# A nanobody against the strand face of a MoaD/ThiS protein

The surface covered by this nanobody is a largely hydrophobic stretch of β-strands, bordered by loops that mix polar and nonpolar side chains. It belongs to a MoaD/ThiS family protein from an Aerophobetes bacterium. Every structure and binding effect described here comes from computation rather than measurement.

Target sequence: MPEVLVKFYAGLKEKIGKSEVAVKANNPKEAIDALKYKLGDNFSRWVLGKDGLIKDHYVFLVNEQIVNKENLNTKKLKEGDILHIFPPIAGG

Starting nanobody: QVQLVESGGGLVQAGGSLRLSCAASGFTFNILMMRWYRQAPGKEREWVAAIFVPYGVTYYADSVKGRFTISRDNAKNTVYLQMNSLKPEDTAVYYCNVAQLLPSGRYEDYWGQGTQVTVSA

Predicted complex (target, then binder):
Amino acid sequence: MPEVLVKFYAGLKEKIGKSEVAVKANNPKEAIDALKYKLGDNFSRWVLGKDGLIKDHYVFLVNEQIVNKENLNTKKLKEGDILHIFPPIAGG
Amino acid sequence: QVQLVESGGGLVQAGGSLRLSCAASGFTFNILMMRWYRQAPGKEREWVAAIFVPYGVTYYADSVKGRFTISRDNAKNTVYLQMNSLKPEDTAVYYCNVAQLLPSGRYEDYWGQGTQVTVSA
Repeated sequence: MPEVLVKFYAGLKEKIGKSEVAVKANNPKEAIDALKYKLGDNFSRWVLGKDGLIKDHYVFLVNEQIVNKENLNTKKLKEGDILHIFPPIAGG
Repeated sequence: QVQLVESGGGLVQAGGSLRLSCAASGFTFNILMMRWYRQAPGKEREWVAAIFVPYGVTYYADSVKGRFTISRDNAKNTVYLQMNSLKPEDTAVYYCNVAQLLPSGRYEDYWGQGTQVTVSA
């Protein structure tokens, strides 16, 4: 599995207590699962809903590309990719 | 109707500067990402720079880092590309791209028609 760097932004960075974490994953869904395991409730409570799915309006980028929520399990990751996680955008 | 209008292209000597603009209009929902791409004759379109609008985070291709600066006018939905220290290999048609967040939660991309930049030796 490729190793990717996950970066957290804005208030999410402060709530997690880290700006970045390395995980091994083939796609963003697996990366999220790895973060859930590695960081536990510190990650899950801010990013995931009760259904275990990403809360509405979080934005995920792989490098410079926005990844739609339904493509998280199909977008292929490569060694050295950066997964950016942005908390919800206020307003409409 | 969504419209992206690029401007600011032209002919410039190597070492010179140009500033490209992309005015975005007709968007009824949040703009998340504004990008610049370029395509030289006989080559595939390549990404150049991007800005993630809500947080102002910028990204650059290695080939332009340190020479190009992407910026945005928040009031006008206009993105700029300041191109300094231009080289002949920067010659290309430059395209603006905008990613919009739809009410469905999906992101869709829109493209401009491009503006020509030519850098002479």

Residues are numbered sequentially along each chain, without an antibody numbering scheme. All edits are in the binder, and each variant is built on and compared with the best design so far, called the template.

At the start, the binder's CDR2 lies across the target's strand residues Y9, V59, L61, H84 and F86 and reaches the loop containing P87. CDR1 and CDR3 meet at the target's I66, while framework residue W47 rests against the target's E64.

## The hydrophobic patch and its rim

The first variant, L32K+A99V, is expected to hurt. In the template, L32 of CDR1 packs against the target's I66 and A99 of CDR3 grazes it, whereas the variant has no reliable binding pose. A charge beside this nonpolar residue may be costly, or valine may crowd it.

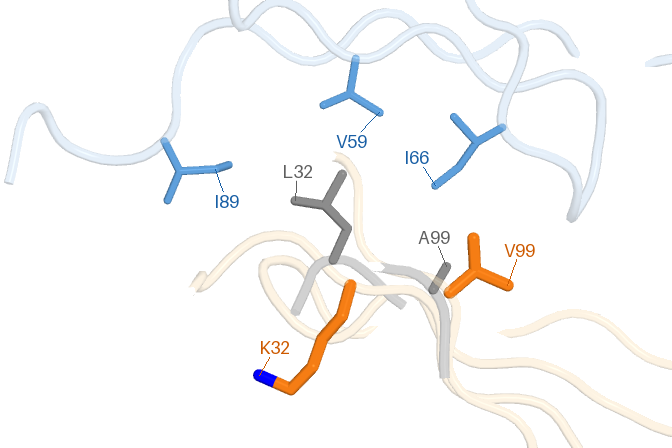
L32K+A99V near the target's V59, I66 and I89, with old side chains in gray, new ones in orange and target residues in blue. The close-ups each come from a single predicted structure, whose polar contacts are dashed; only those that persist from model to model count as bonds in the text.

For Y55N+Y59H in CDR2, the predicted effect is negative. Y55 covers the target's A10, F86 and P87 and hydrogen-bonds to the P87 backbone, while Y59 lies on the target's L61 and H84. With smaller polar replacements, the model settles on no clear complex, plausibly because too much nonpolar surface is lost.

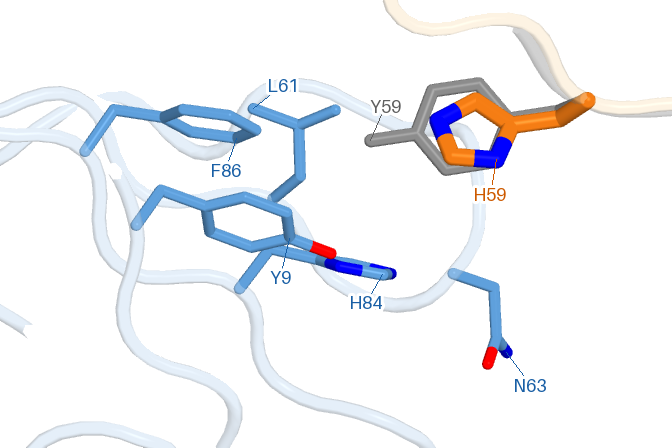
Y59H laid onto the template's pose, near the target's L61, H84 and F86.

N30G+Y107T is expected to hurt. N30 of CDR1 only brushes the target's G92, but Y107 of CDR3 packs on the target's V59, I66 and N68, and its backbone hydrogen-bonds to N68. The variant's placement is uncertain, and either edit could be responsible.

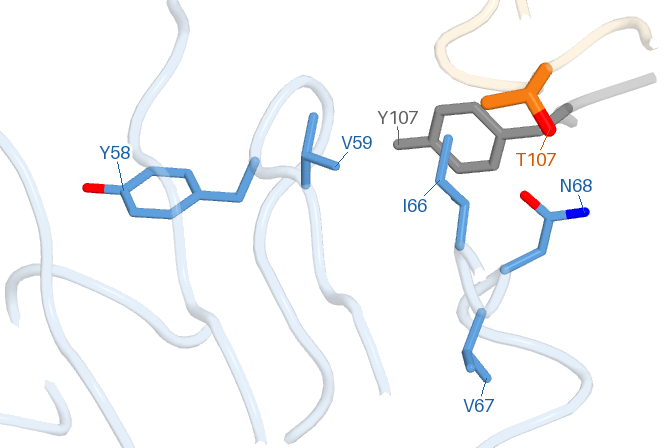
Y107T beside the target's V59, I66 and N68.

Y59L+Y107I is expected to help and becomes the template. Of the tyrosines' former partners, L59 keeps only the target's H84 and I107 only the target's I66. The salt bridge from the binder's R106 to the target's E70 also disappears. Compact aliphatic side chains may let the surfaces seat more comfortably, but the contacts themselves do not explain the gain.

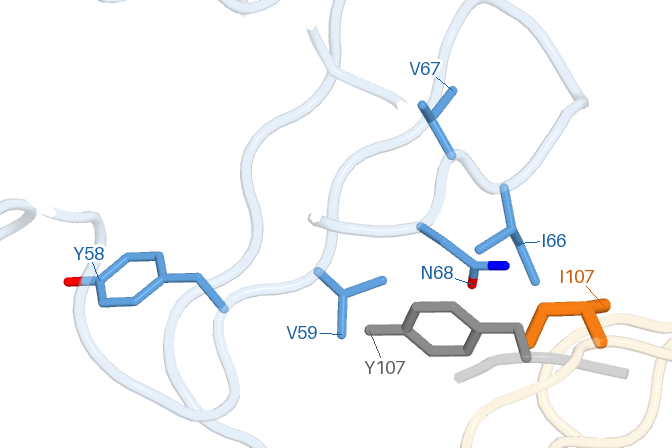
Y107I beside the target's V59, I66 and N68.

## CDR1 and CDR2 over the strands

With M33K+I107A, the predicted effect is strongly negative. M33 of CDR1 lies against the target's L61, E64 and I66, and I107 also packs on that isoleucine. No dependable pose remains. Lysine would bring a charge into a mostly hydrophobic site, despite the nearby glutamate, while alanine would leave the target's I66 less covered.

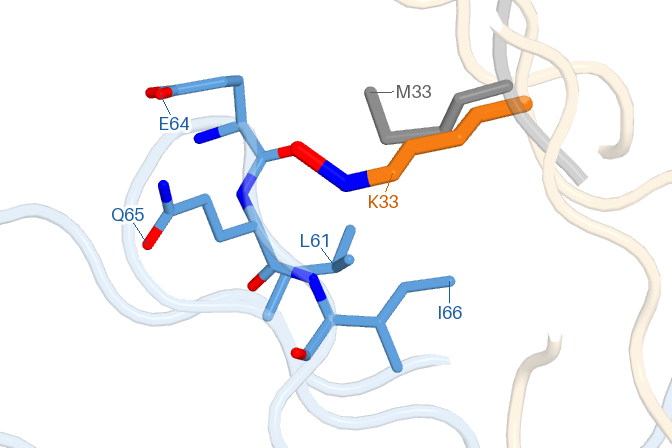
M33K among the target's L61, E64 and I66.

L32I is expected to make little difference, so the template stays. The side chain trades the target's I66 for V59. The binder's I107 picks up packing on the target's V59 and a backbone hydrogen bond to N68, and the R106 salt bridge returns. Added contacts evidently need not improve a prediction.

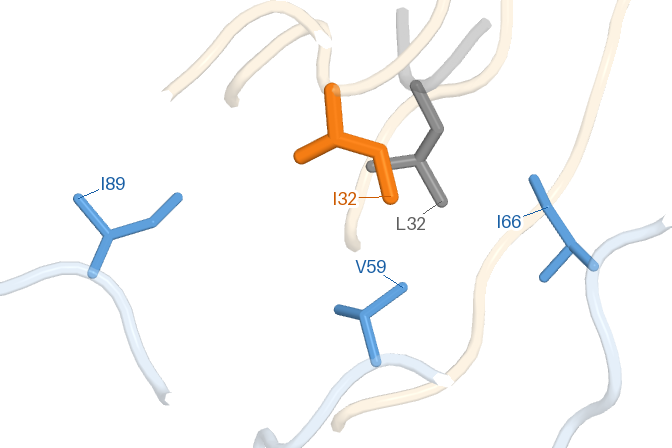
L32I near the target's V59, I66 and I89.

The pair L59P+G105K is expected to hurt badly. L59 packs on the target's H84, and G105 of CDR3 just reaches the target's N68, but the variant cannot be placed with confidence. Proline may distort the strand leaving CDR2, and replacing glycine may restrict the shape of CDR3.

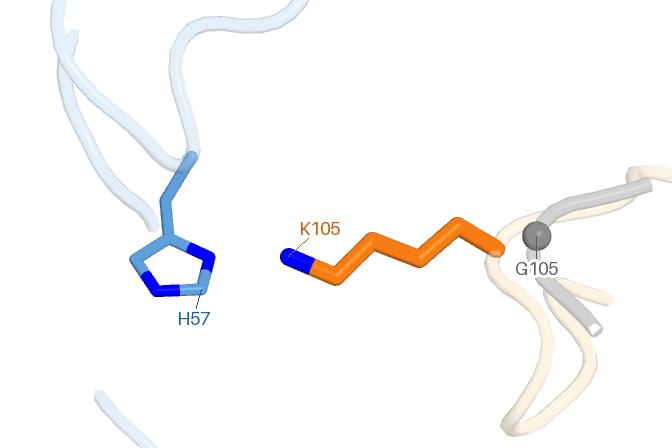
G105K laid onto the template's pose, near the target's H57.

A strongly negative effect is predicted for Y55R+L59K. In this template, Y55 packs on the target's A10, F86, P87 and I89 and hydrogen-bonds to the backbone of P87 and P88, while L59 meets the target's H84. The variant lacks a convincing pose. None of those partners is acidic, so the new positive charges probably go uncompensated.

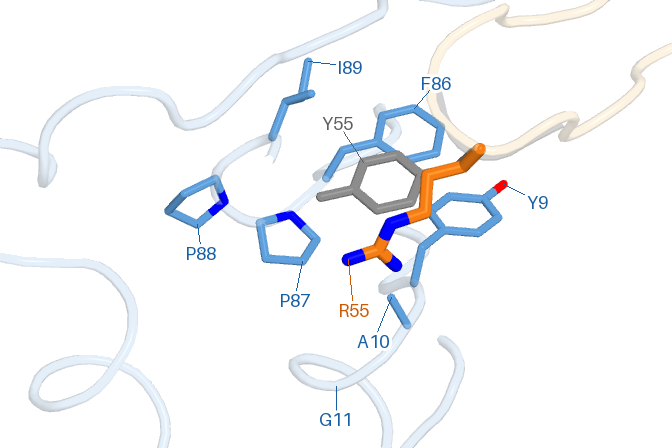
Y55R laid onto the template's pose, near the target's A10, F86, P87, P88 and I89.

M33L+L59Q is expected to hurt. L33 retains the target's L61 and I66 but lets go of E64, and the binder's L32 slips off the target's I66. Q59 still packs on the target's H84 and adds hydrogen bonds to it and to the backbone of the target's N63. Those bonds may not repay the cost of taking an amide out of water, though the two edits are not separated here.

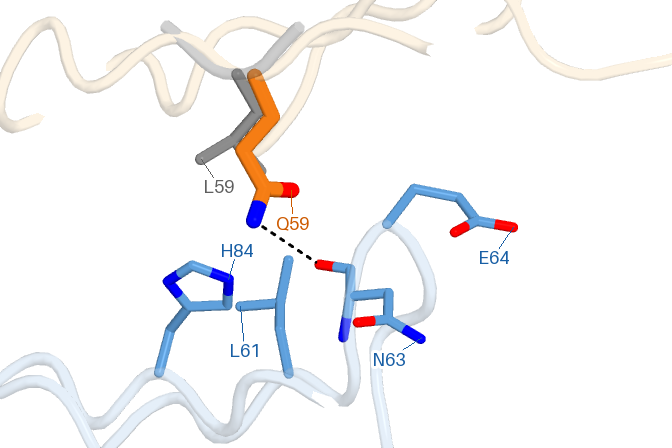
L59Q near the target's L61, N63, E64 and H84.

The predicted effect of N30G+L59Y is negative and large. N30 has no lasting target contact, and the second edit restores the starting tyrosine where leucine meets the target's H84. No reliable pose emerges, which the old contacts do little to explain. Both variants containing N30G lose their pose, hinting that glycine loosens CDR1, but the edit is never tested alone.

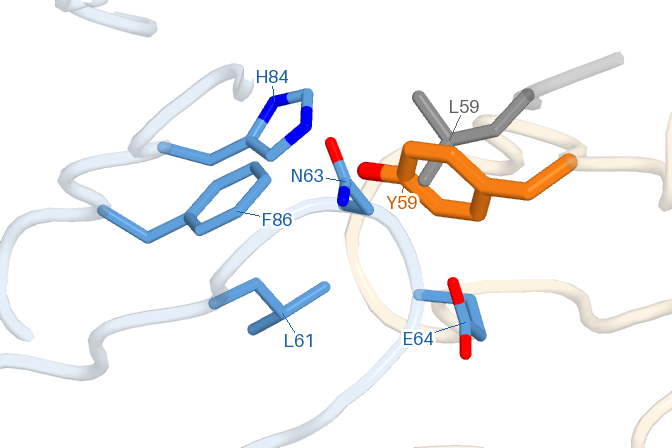
L59Y near the target's L61, H84 and F86.

M33K+P54R is expected to hurt severely. It puts positive charges where M33 meets the target's L61, E64 and I66 and where P54 of CDR2 meets the target's I89, and the predicted complex becomes uncertain. Both sites are largely nonpolar, and removing proline may also relax the CDR2 turn.

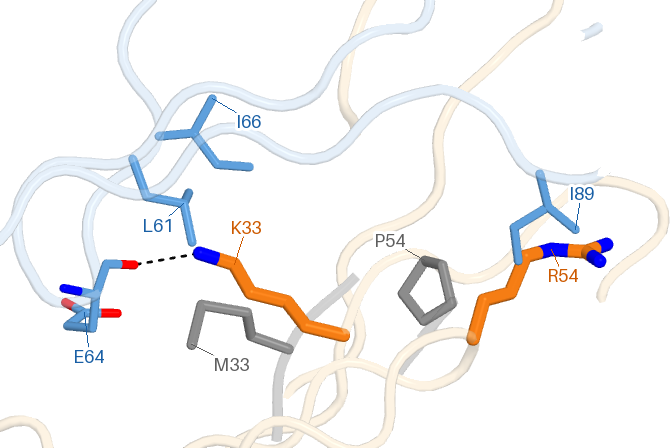
M33K+P54R near the target's L61, E64, I66 and I89.

For F52Y, the predicted effect is positive, and the edit is carried forward. Both rings pack on the target's V59 and F86 from CDR2. The gain belongs to this edit alone, yet the hydroxyl shows no new hydrogen bond to the target, so the contacts leave the reason open.

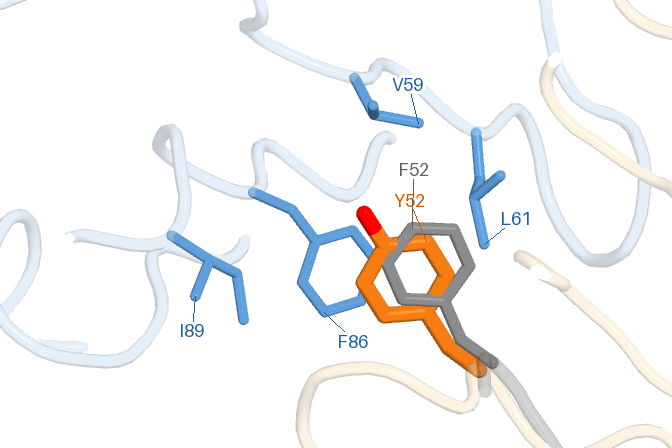
F52Y beside the target's V59, L61, F86 and I89.

## Around the target's E64 and I66

M33L+I107T is expected to help, giving a new template. L33 packs on the target's L61 and I66 as methionine does, and T107 holds the contact with the target's I66. The binder's R35 now packs on the target's E64, and R106 regains its salt bridge to the target's E70. Subtle reseating may account for the gain. Each new residue appeared earlier in a poorer variant, which shows how risky it is to judge one edit from a pair.

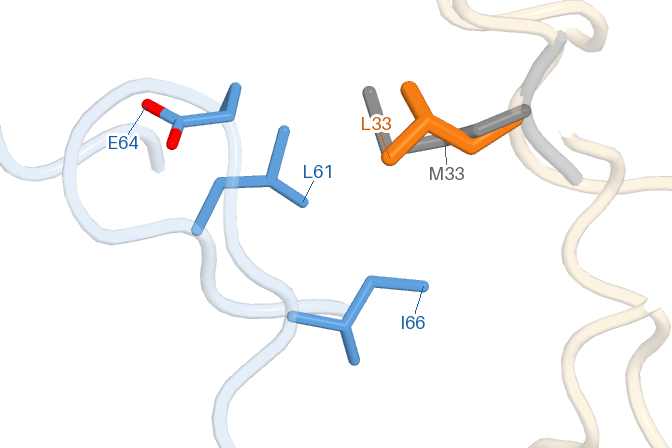
M33L among the target's L61, E64 and I66.

Y55L+T107L has a negative predicted effect. L55 keeps the target's A10 and F86 but gives up P87, I89 and the hydrogen bonds to that loop. L107 adds packing on the target's V59 and a backbone hydrogen bond to N68, and R106 now touches the same asparagine. Meanwhile, the binder's R35 moves from the target's E64 to I66, and L32 loses the target's V59 and I66. The losses at positions 55 and 32 plausibly outweigh the additions.

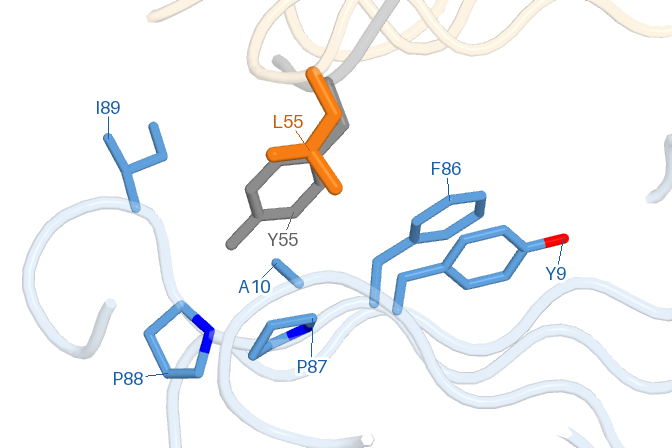
Y55L near the target's A10, F86, P87, P88 and I89.

On its own, L33I is expected to hurt greatly. Leucine packs on the target's L61 and I66, whereas isoleucine only skims these and E64. The neighboring binder residue L32 also loses the target's I66. Since the two side chains are isomers, shape is the likely cause: branching next to the backbone seems to fit this site less well than leucine or methionine does.

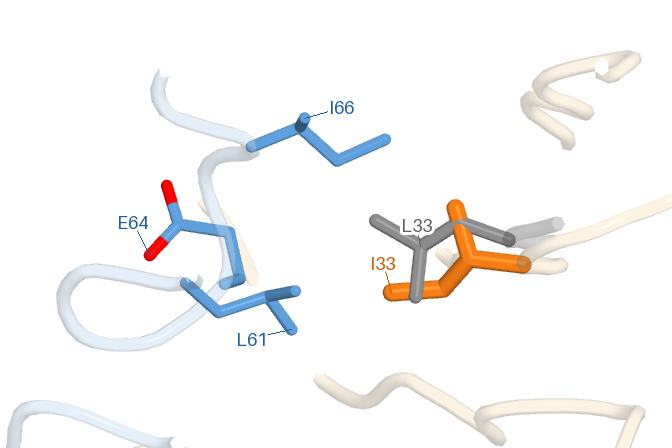
L33I among the target's L61, E64 and I66.

## CDR3, CDR2 and the target's loops

The predicted effect of A99G+G105Q is positive, and both edits enter the template. G99, like alanine, hardly reaches the target's I66. Position 105, which had no stable contact, now packs on the target's K69 and hydrogen-bonds through its backbone to the target's N68. The binder's L101 gains the target's I66, while the R106 salt bridge is lost. CDR3 appears to settle differently, though neither edit can take the credit alone.

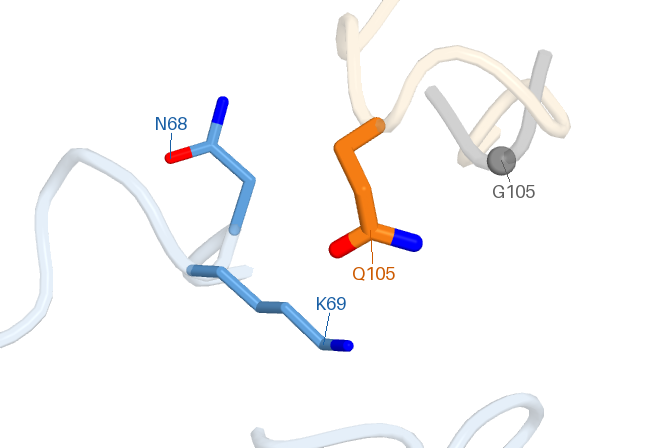
G105Q beside the target's N68 and K69.

G99E+R106S is expected to hurt. Position 106 has no persistent target contact as either arginine or serine. E99 packs on the target's I66, but the binder's L101 loses that residue, L32 loses the target's V59, and Q105 loses its bond to the target's N68. A larger, charged side chain at position 99 probably displaces better-suited contacts.

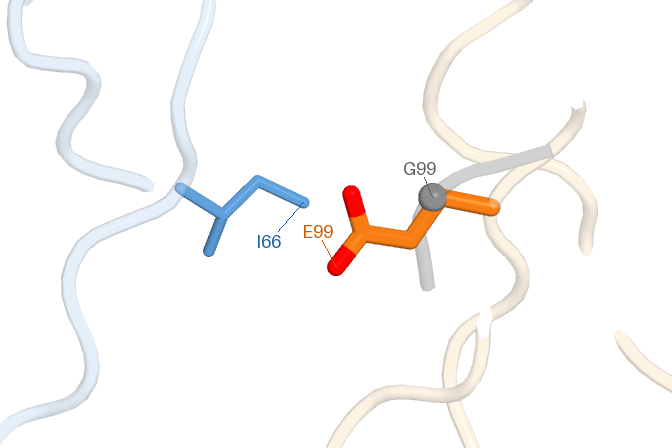
G99E beside the target's I66.

For Y55W+V57I, the predicted effect is sharply negative. W55 covers the target's A10, F86, P87 and I89 as tyrosine does and keeps the hydrogen bond to the P87 backbone, but loses the one to P88. I57, like valine, packs on the target's Y9 and F86. The missing bond and added bulk may both matter, although such similar contacts hardly explain so large a drop.

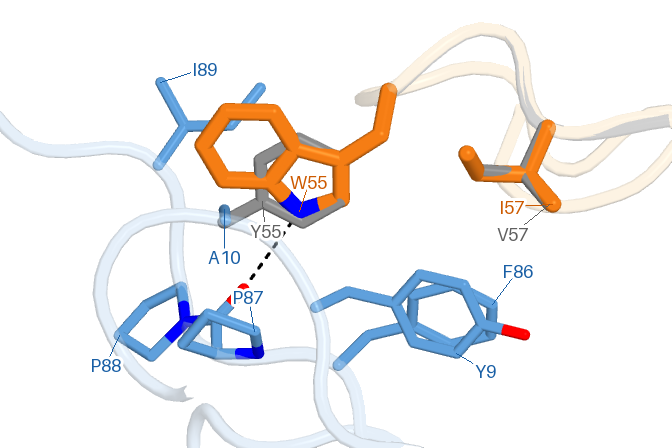
Y55W+V57I near the target's Y9, A10, F86, P87, P88 and I89.

## The assembled interface

The best design is the template formed by A99G+G105Q. Relative to the start it carries M33L+F52Y+Y59L+A99G+G105Q+Y107T, and its predicted binding is far better, with a confidently modelled interface.

Final nanobody: QVQLVESGGGLVQAGGSLRLSCAASGFTFNILLMRWYRQAPGKEREWVAAIYVPYGVTLYADSVKGRFTISRDNAKNTVYLQMNSLKPEDTAVYYCNVGQLLPSQRTEDYWGQGTQVTVSA

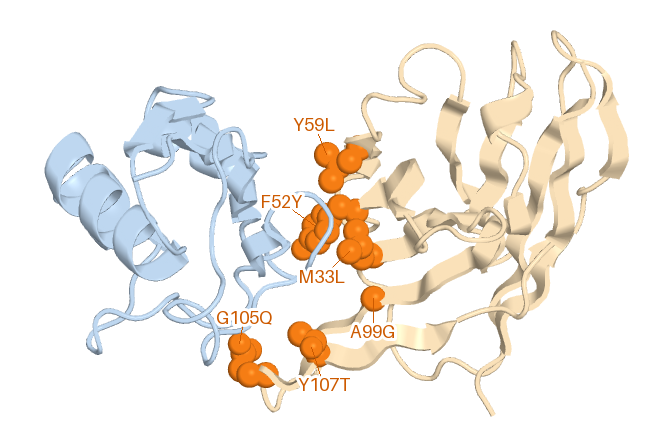
The whole final complex, with the target in pale blue, the binder in pale orange and side chains that differ from the start as orange spheres.

## What the target wants from a binder

The predictions favor close-fitting nonpolar cover for the target's V59, L61, I66 and F86. On the binder, that means leucine at position 33, leucine or isoleucine at 32, and tyrosine over phenylalanine at 52. Tyrosine is also favored at 55, where it combines ring packing with hydrogen bonds to the target's P87 and P88 backbone. The best design keeps P54 against the target's I89 and V57 against the target's Y9 and F86, with L59 on the target's H84.

In CDR3, the favored combination is a small residue at 99, with L101 and T107 on the target's I66 and Q105 along the target's N68 and K69. Polar contacts sit at the rim, where the binder's R35 hydrogen-bonds to the backbone of the target's E64 and framework Y37 to the target's Q65. The salt bridge to the target's E70 appears dispensable.

The clearest thing to avoid is isoleucine at binder position 33. Evidence from paired edits also argues against charges at 32, 33, 54, 55, 59 and 99, glycine at 30, proline at 59, and replacing Y55. Throughout, the predictions favor side chains that fit while preserving their neighbors' packing over those that merely add contacts.